A tyrosine in a target loop sat where the first two helices of the starting minibinder both reached the surface. The target was an XRE family transcriptional regulator from Streptomycetaceae, or possibly one domain of it. Every structure and binding outcome here came from computation, not experiment.

Target sequence: MTALPDDRELLKMAQRGMTHEEIGNLYGVTKQAVNKRLRALGYSSKPIARAVAELLPWDVEKEHRKALRYVNLRYWMRMQLGDEEVPAVRQRDGRNYAYLLAVKEVVLDYDAATGWSEVPRQPSDGRLAIRWPADAPEPSEEARKALELPEV

Starting binder: DFEDFYRELYELIKIFLLLKEDGDDDDEWAEQAEDKVLNFLEKRTGQIFNEKELDAIIDYVMEQSQ

Here is the predicted structure of the unmutated complex.
């Protein structure tokens, strides 16, 4: 018995699907090595969750990424792109936020200096959930699909 | 079978916590692992858990595996 059941449990995780994994289990490996092992074990190297972040026009600062508005927007986008792995509770939260934006007739806006805000919709926003920056490239068709608000 | 249920839940939670500690809270790897925990719980219990409830379950499972 190790002082850390975690060591034995981590080995089991590797054998179950983390493969080759004493490295992660033994504290002798970098964070990147553990992540690499998990990717080899069937966790997606580019999950839809990462794909939706790439569709957005913002470079969101680390301290702003935990805001519920941003998290729920991304759950909505994942659902709009057909991600079947979104848990039911997250589906509800994302849908509720998208409906809230639609009902209140606002869009989510972001500024690196000040963070998140919700501002009144303008005709140029169209059906998007967010204020697309005027100086950003036009949203892709996939971005438009993911960011489309529900009809109310 | 509670023993199999607990073992599978414990293993999923361990992977989630490992990835969470290794990176940022909003790391897509940690998010994917958390999704798997929630989906397992929803499938096996038929219940939907919010963030606070999930945190409580995680704390309980990890405390019991001392």
């Amino acid at each position: 018995m190790t002082a850390l059941p975690d060591d034995r449990e981590l080995l089991k995780m590797a054998q179950r699907g983390m493969t080759h994994e004493e490295i992660g289990n033994l504290y002798g490996v970098t964070k990147q090595a553990v992540n690499k092992r998990l990717r080899a074990l069937g966790y997606s190297s580019k999950p839809i969750a990462r794909a939706v972040a790439e569709l957005l026009p913002w470079d969101v600062e680390k301290e702003h990424r935990k805001a519920l508005r941003y998290v729920n927007l991304r759950y909505w986008m994942r659902m709009q792109l057909g991600d079947e792995e979104v848990p039911a509770v997250r589906q509800r939260d994302g849908r509720n936020y998208a409906y809230l934006l639609a009902v209140k007739e606002v869009v989510l806006d972001y500024d690196a200096a000040t963070g998140w805000s919700e501002v009144p919709r303008q005709p140029s926003d169209g059906r998007l959930a967010i204020r697309w920056p005027a100086d950003a490239p036009e949203p892709s068709e996939e971005a438009r699909k993911a960011l489309e608000l529900p009809e109310v | 079978d509670f023993e199999d249920f607990y073992r599978e839940l414990y293993e999923l939670i361990k992977i989630f916590l490992l990835l969470k500690e290794d990176g940022d809270d909003d790391d897509e790897w940690a998010e994917q692992a958390e999704d798997k925990v929630l989906n397992f719980l929803e499938k096996r219990t038929g219940q939907i858990f919010n963030e606070k409830e999930l945190d409580a379950i995680i704390d309980y499972v990890m405390e019991q595996s001392q």

That tyrosine, target Y43, was surrounded by binder I15, W29, Q32, A33 and K36. Nearby, binder E31, E34, D35 and E51 formed salt bridges with the target arginines R74, R78 and R90. Each step made one change to the baseline, the best design up to that point.

In step 1, S65Q appeared inconsequential for predicted binding. Neither serine nor glutamine at this position, near the end of helix 3, kept up any contact with the target, so the longer side chain probably had nothing to act on. The baseline kept S65.

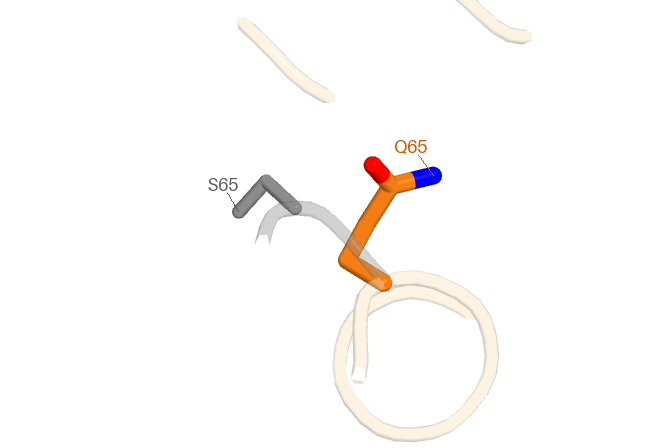
S65Q, with the old side chain in gray and the new in orange; target residues, blue in close-ups, were too distant to be drawn. These views use one predicted model apiece and draw its polar contacts as dashes; the description keeps to bonds found in a majority of the models.

Introduced into the baseline in step 2, K20E produced a gain in predicted binding. Neither residue at this helix 1 position engaged the target steadily. Elsewhere, binder W29 reached target P47 and binder D35 hydrogen-bonded to target Y75, while binder Q32 and K36 let go of target S44 and Y43, respectively. The benefit was presumably indirect, perhaps from a more negative binder facing a basic site. E20 was carried forward.

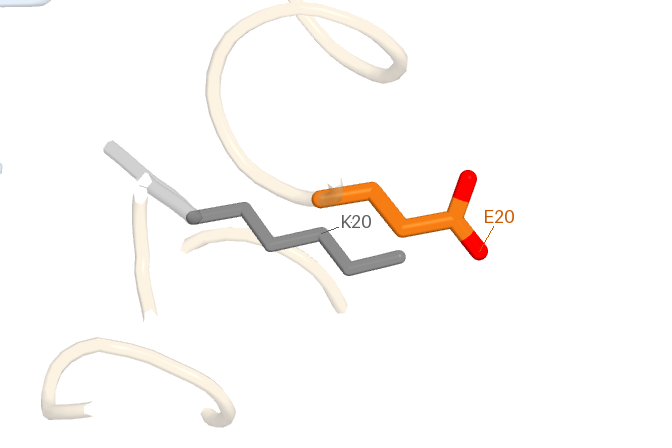
K20E, with no target residue near enough to be drawn.

Step 3, D22Y, was classified by computation as affinity-reducing. The aspartate in helix 1 had only grazed target K12, whereas the tyrosine rested against target R8. That added contact did not explain the loss, and the change was dropped.

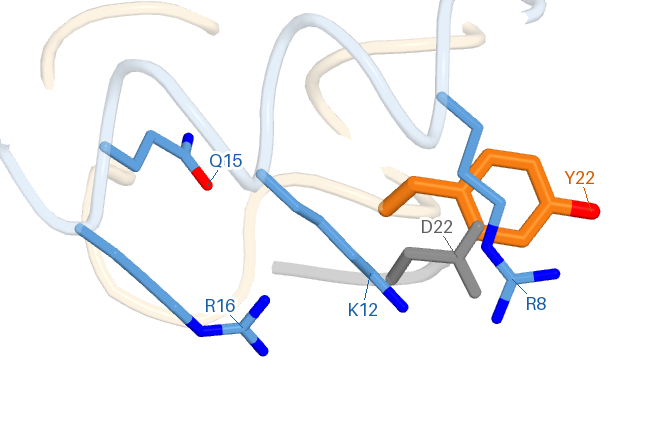
D22Y beside target R8, K12, Q15 and R16.

When edited by W29Y in step 4, the binder was predicted to bind more strongly. The tryptophan in helix 2 had lain against target Y43, S45 and P47. Tyrosine preserved the packing with Y43 and P47 and added a hydrogen bond to the S45 backbone, suggesting that a smaller ring with a polar tip suited this loop. Y29 joined the baseline.

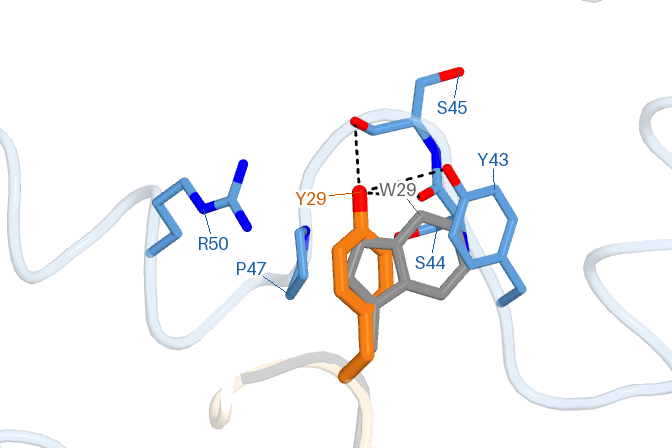
W29Y with target Y43, S44, S45, P47 and R50.

In step 5, Y29L appeared detrimental to modelled binding. Leucine still touched target Y43, but traded P47 and the S45 hydrogen bond for target L11 and Q15. Binder D22 and D25 gained salt bridges, while binder E28 and D35 lost packing. An aromatic ring may have seated helix 2 better, and Y29 stayed.

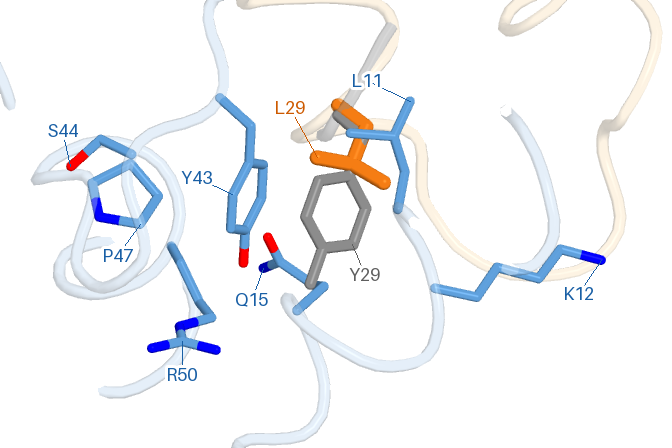
Y29L among target L11, Q15, Y43 and P47.

Made in the baseline in step 6, E31Q produced a large loss in predicted binding. The glutamate in helix 2 had formed salt bridges with target R74 and R78 and leaned on target Y75. With glutamine, the binder could not be placed reliably. Lost charge pairing was an obvious suspect, but there were no trustworthy new contacts to establish a cause. E31 was retained.

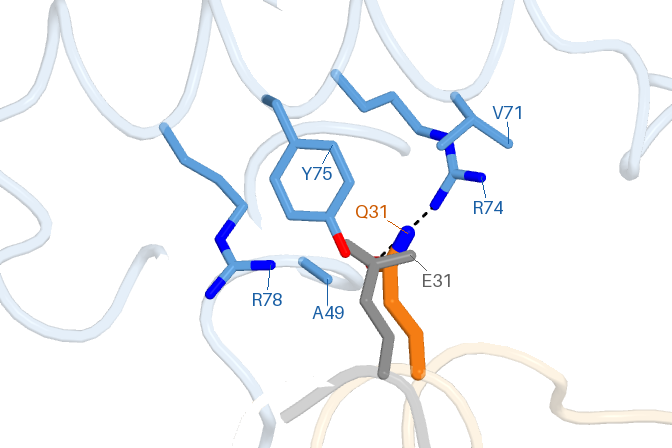
E31Q near target R74, Y75 and R78.

The computed classification for step 7, D22L, was affinity-enhancing. The aspartate had no lasting contact in this baseline, while leucine settled against target L11 and K12 and hydrogen-bonded through its backbone to target Q15. Binder L18 and E21 also engaged target R8, and binder D26 bonded to Q15. An aliphatic side chain probably helped draw helix 1 onto this target helix. L22 was adopted.

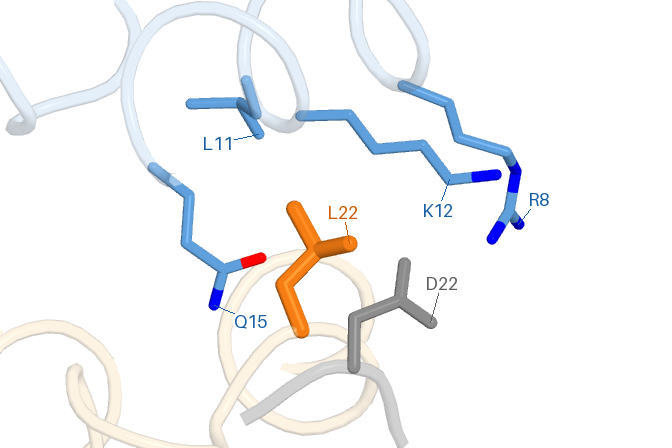
D22L with target R8, L11, K12 and Q15.

With L22N in step 8, the binder was expected to bind less strongly. Asparagine kept none of the leucine's contacts with target L11, K12 and Q15, and binder D26 lost its hold on target Y43 and R50. A short polar side chain seemed unable to replace the nonpolar packing, so L22 remained.

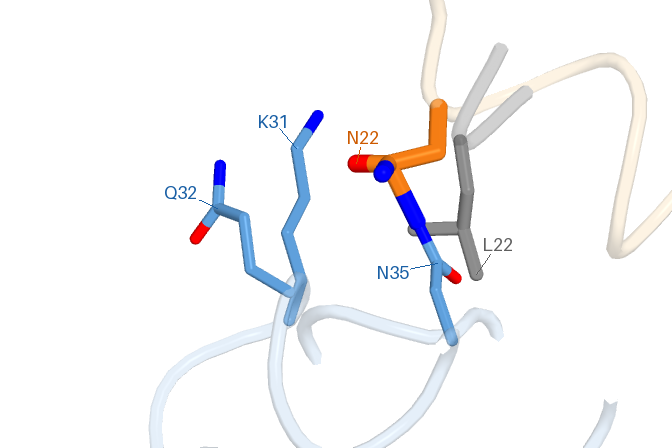
L22N, with the old binder laid onto the new pose, near target K31, Q32 and N35.

In step 9, L18I appeared strongly detrimental to predicted binding. Leucine in helix 1 had touched target D7, R8 and L11, and isoleucine kept only R8 and L11. Binder K14 now paired with D7, but binder E11 brought a like charge close to it, and binder L19 and L22 lost contacts. Branching nearer the backbone may have shifted the helix. The change was discarded.

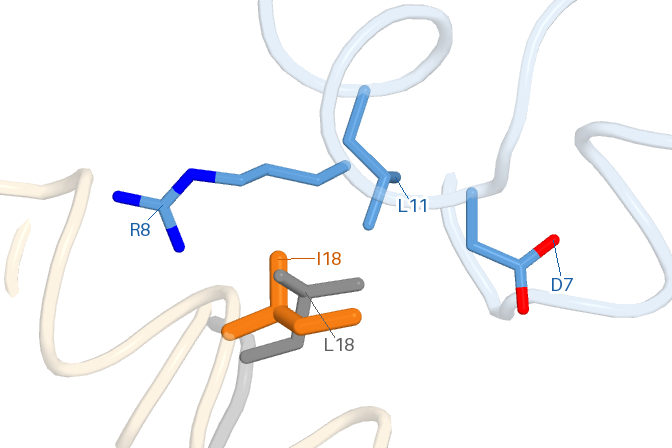
L18I beside target D7, R8 and L11.

Introduced in step 10, Q32E produced a loss in computed binding. Glutamine in helix 2 had rested on target P47, whereas glutamate only brushed P47 and target I48. Binder L22 gained a contact, but binder D26 and E42 lost hydrogen bonds. A charge is costly to shield from water, which may have disfavored it against the proline. The baseline kept Q32.

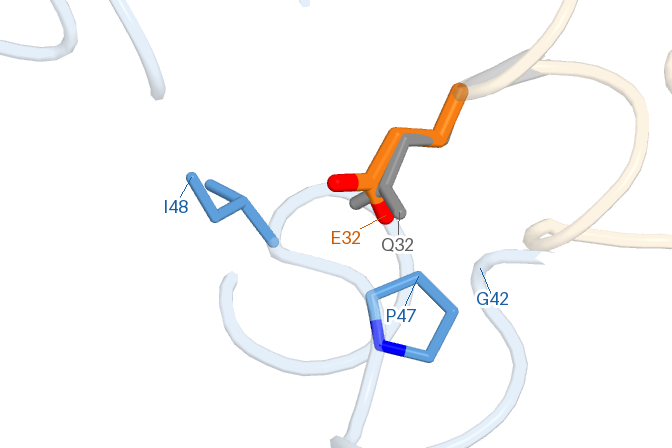
Q32E near target G42, P47 and I48.

Step 11, I15T, was classified as sharply affinity-reducing in the prediction. Isoleucine in helix 1 had packed against target L41. Threonine kept that contact, bonded to the L41 backbone and reached target L11, and binder Y29 met target R50. However, binder L22 and D26 lost their hydrogen bonds to target Q15, and D26 also lost its bond to target Y43. The local gains may have come at the expense of the wider fit, and I15 stayed.

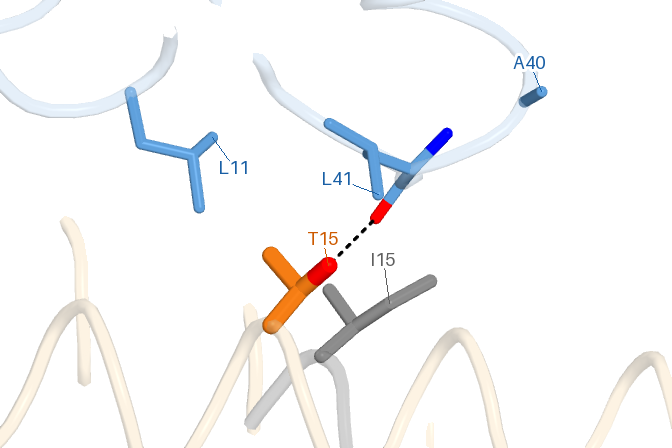
I15T with target L11, A40 and L41.

Once edited by E42S in step 12, the binder was predicted to hold the target less strongly. The glutamate in helix 2 had lain along target P87 and A88 and hydrogen-bonded to the backbone of A88 and V89. Serine made no stable contact, probably because it was too short to reach that loop. E42 was kept.

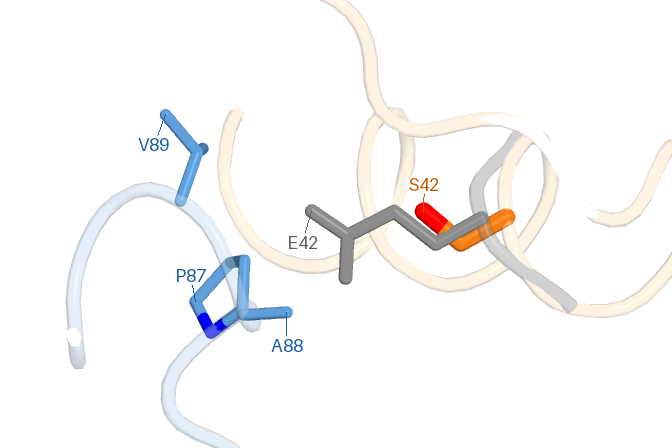
E42S beside target P87, A88 and V89.

In step 13, E28K appeared highly detrimental to computed binding. The glutamate, early in helix 2, had packed against target P47, A49 and R50 and formed a salt bridge with R50. The lysine variant gave no dependable bound arrangement. Repulsion from the arginine was a plausible cause, and the baseline was left alone.

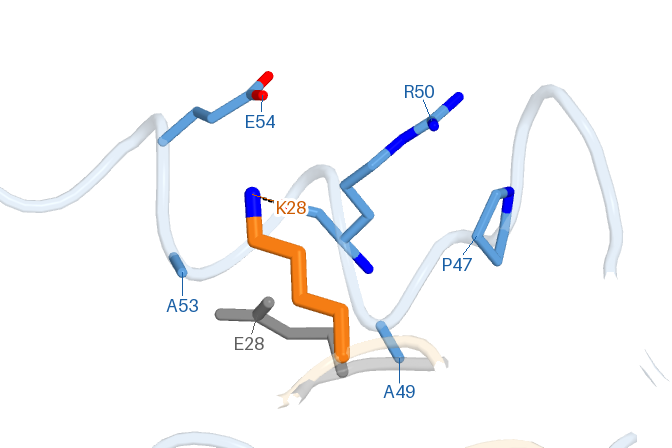
E28K near target P47, A49 and R50.

Placed in the baseline in step 14, Y29F produced a loss in predicted binding. Phenylalanine lay against target Y43, S45 and P47 but made no hydrogen bond to the S45 backbone, and the bond between binder D26 and target Q15 disappeared too. Since the side chains differ only by a hydroxyl, that group seemed to contribute. Y29 was retained.

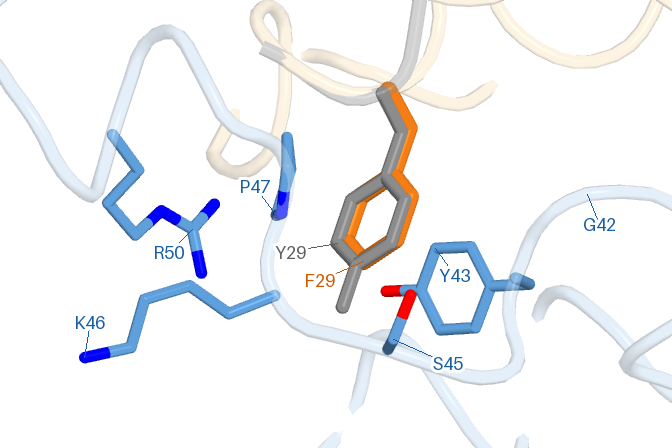
Y29F with target Y43, S45, P47 and R50.

The computed classification for step 15, E31V, was roughly affinity-neutral. Valine gave up the salt bridges to target R74 and R78 and only skimmed target A49, Y75 and R78. Those bridges therefore looked dispensable, and lost charge alone could not account for the E31Q result. The contacts did not explain why valine was tolerated. The baseline kept E31.

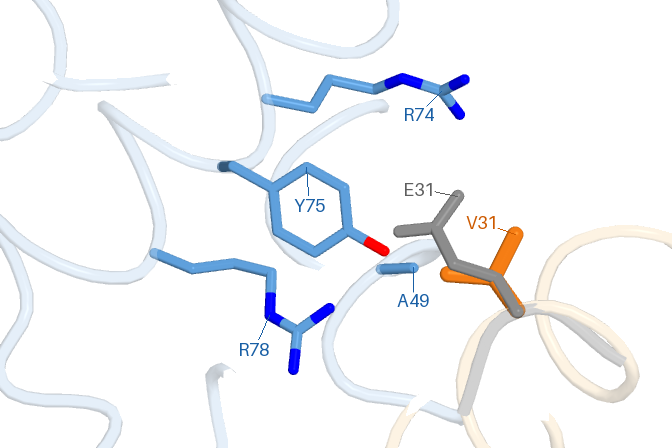
E31V beside target A49, R74, Y75 and R78.

With E51Q in step 16, the binder was expected to bind more strongly. At this helix 3 position, a salt bridge to target R90 became a hydrogen bond, while binder D24 and D27 gained salt bridges to target K66. A neutral partner may have sufficed because binder E34 also paired with R90, though the gain could have arisen at the distant K66 contacts. Q51 was carried forward.

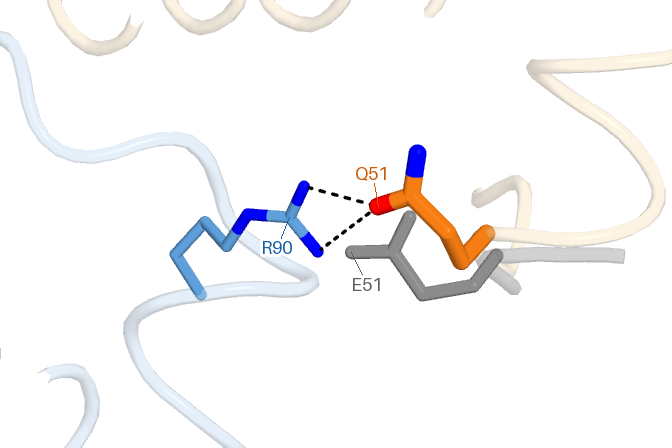
E51Q next to target R90.

In step 17, Y29E appeared severely detrimental to modelled binding. In this baseline the tyrosine packed against target Y43 and P47, without its earlier hydrogen bond. Glutamate kept P47 and paired with target R50 but left Y43. Binder Q32 gained bonds to the target backbone, while binder L19 lost Y43 and binder L22 lost target Q15. The new polar contacts apparently could not replace the ring, so Y29 remained.

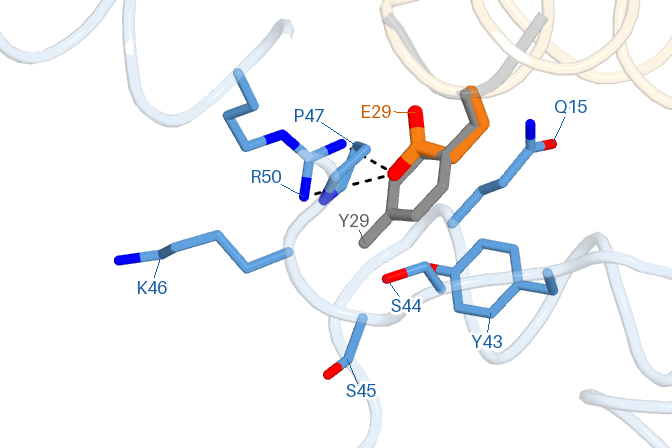
Y29E among target Q15, Y43, P47 and R50.

Introduced into the baseline in step 18, D26M produced a loss in predicted binding. From the loop between helices 1 and 2, aspartate had hydrogen-bonded to target Q15 and Y43 and formed a salt bridge with target R50. Methionine offered only packing, against target L11, Q15 and Y43. Neighboring loop residues found new polar contacts, but binder L19 and L22 came away from Y43. The carboxylate probably helped hold this region together, and D26 stayed.

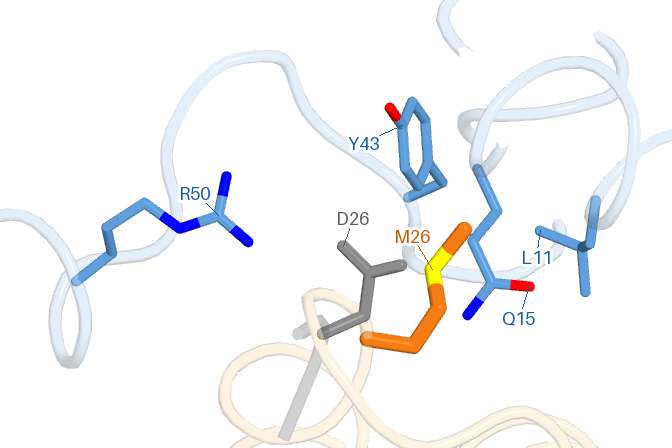
D26M with target L11, Q15, Y43 and R50.

The best design overall came from step 16 and carried K20E, D22L, W29Y and E51Q. It was predicted to bind far better than the starting binder, and its interface was modelled with confidence.

Final binder: DFEDFYRELYELIKIFLLLEELGDDDDEYAEQAEDKVLNFLEKRTGQIFNQKELDAIIDYVMEQSQ

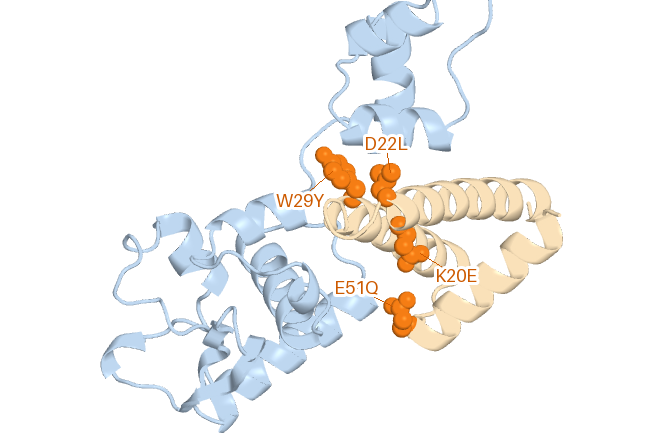
The final complex, with the target in pale blue, the binder in pale orange and the side chains that differ from the start as orange spheres.

Overall, the predictions favored a binder with nonpolar packing around target L11, L41 and Y43 and acidic groups facing the target's basic residues. On helix 1, that meant isoleucine at binder position 15 and leucines at 18 and 22, with glutamate preferred to lysine at the noncontacting position 20. In the middle, they favored binder D26 linking target Q15, Y43 and R50, binder E28 beside R50, tyrosine at 29 against Y43 and P47, and neutral glutamine at 32. Farther along, they favored binder E42 reaching the backbone of target A88 and V89, and glutamine at 51 next to target R90. Binder E34, D35, L38, N39 and I48 also lined that end of the site but were never varied.

The changes to avoid, by the same predictions, were a positive charge at binder position 28, a negative one at 29 or 32, small polar residues at 15, 22 or 42, tyrosine at 22, methionine at 26 and leucine at 29. Position 31 accepted glutamate or valine but not glutamine. Close chemical resemblance offered little protection, since L18I, Y29F and E31Q all lowered predicted binding.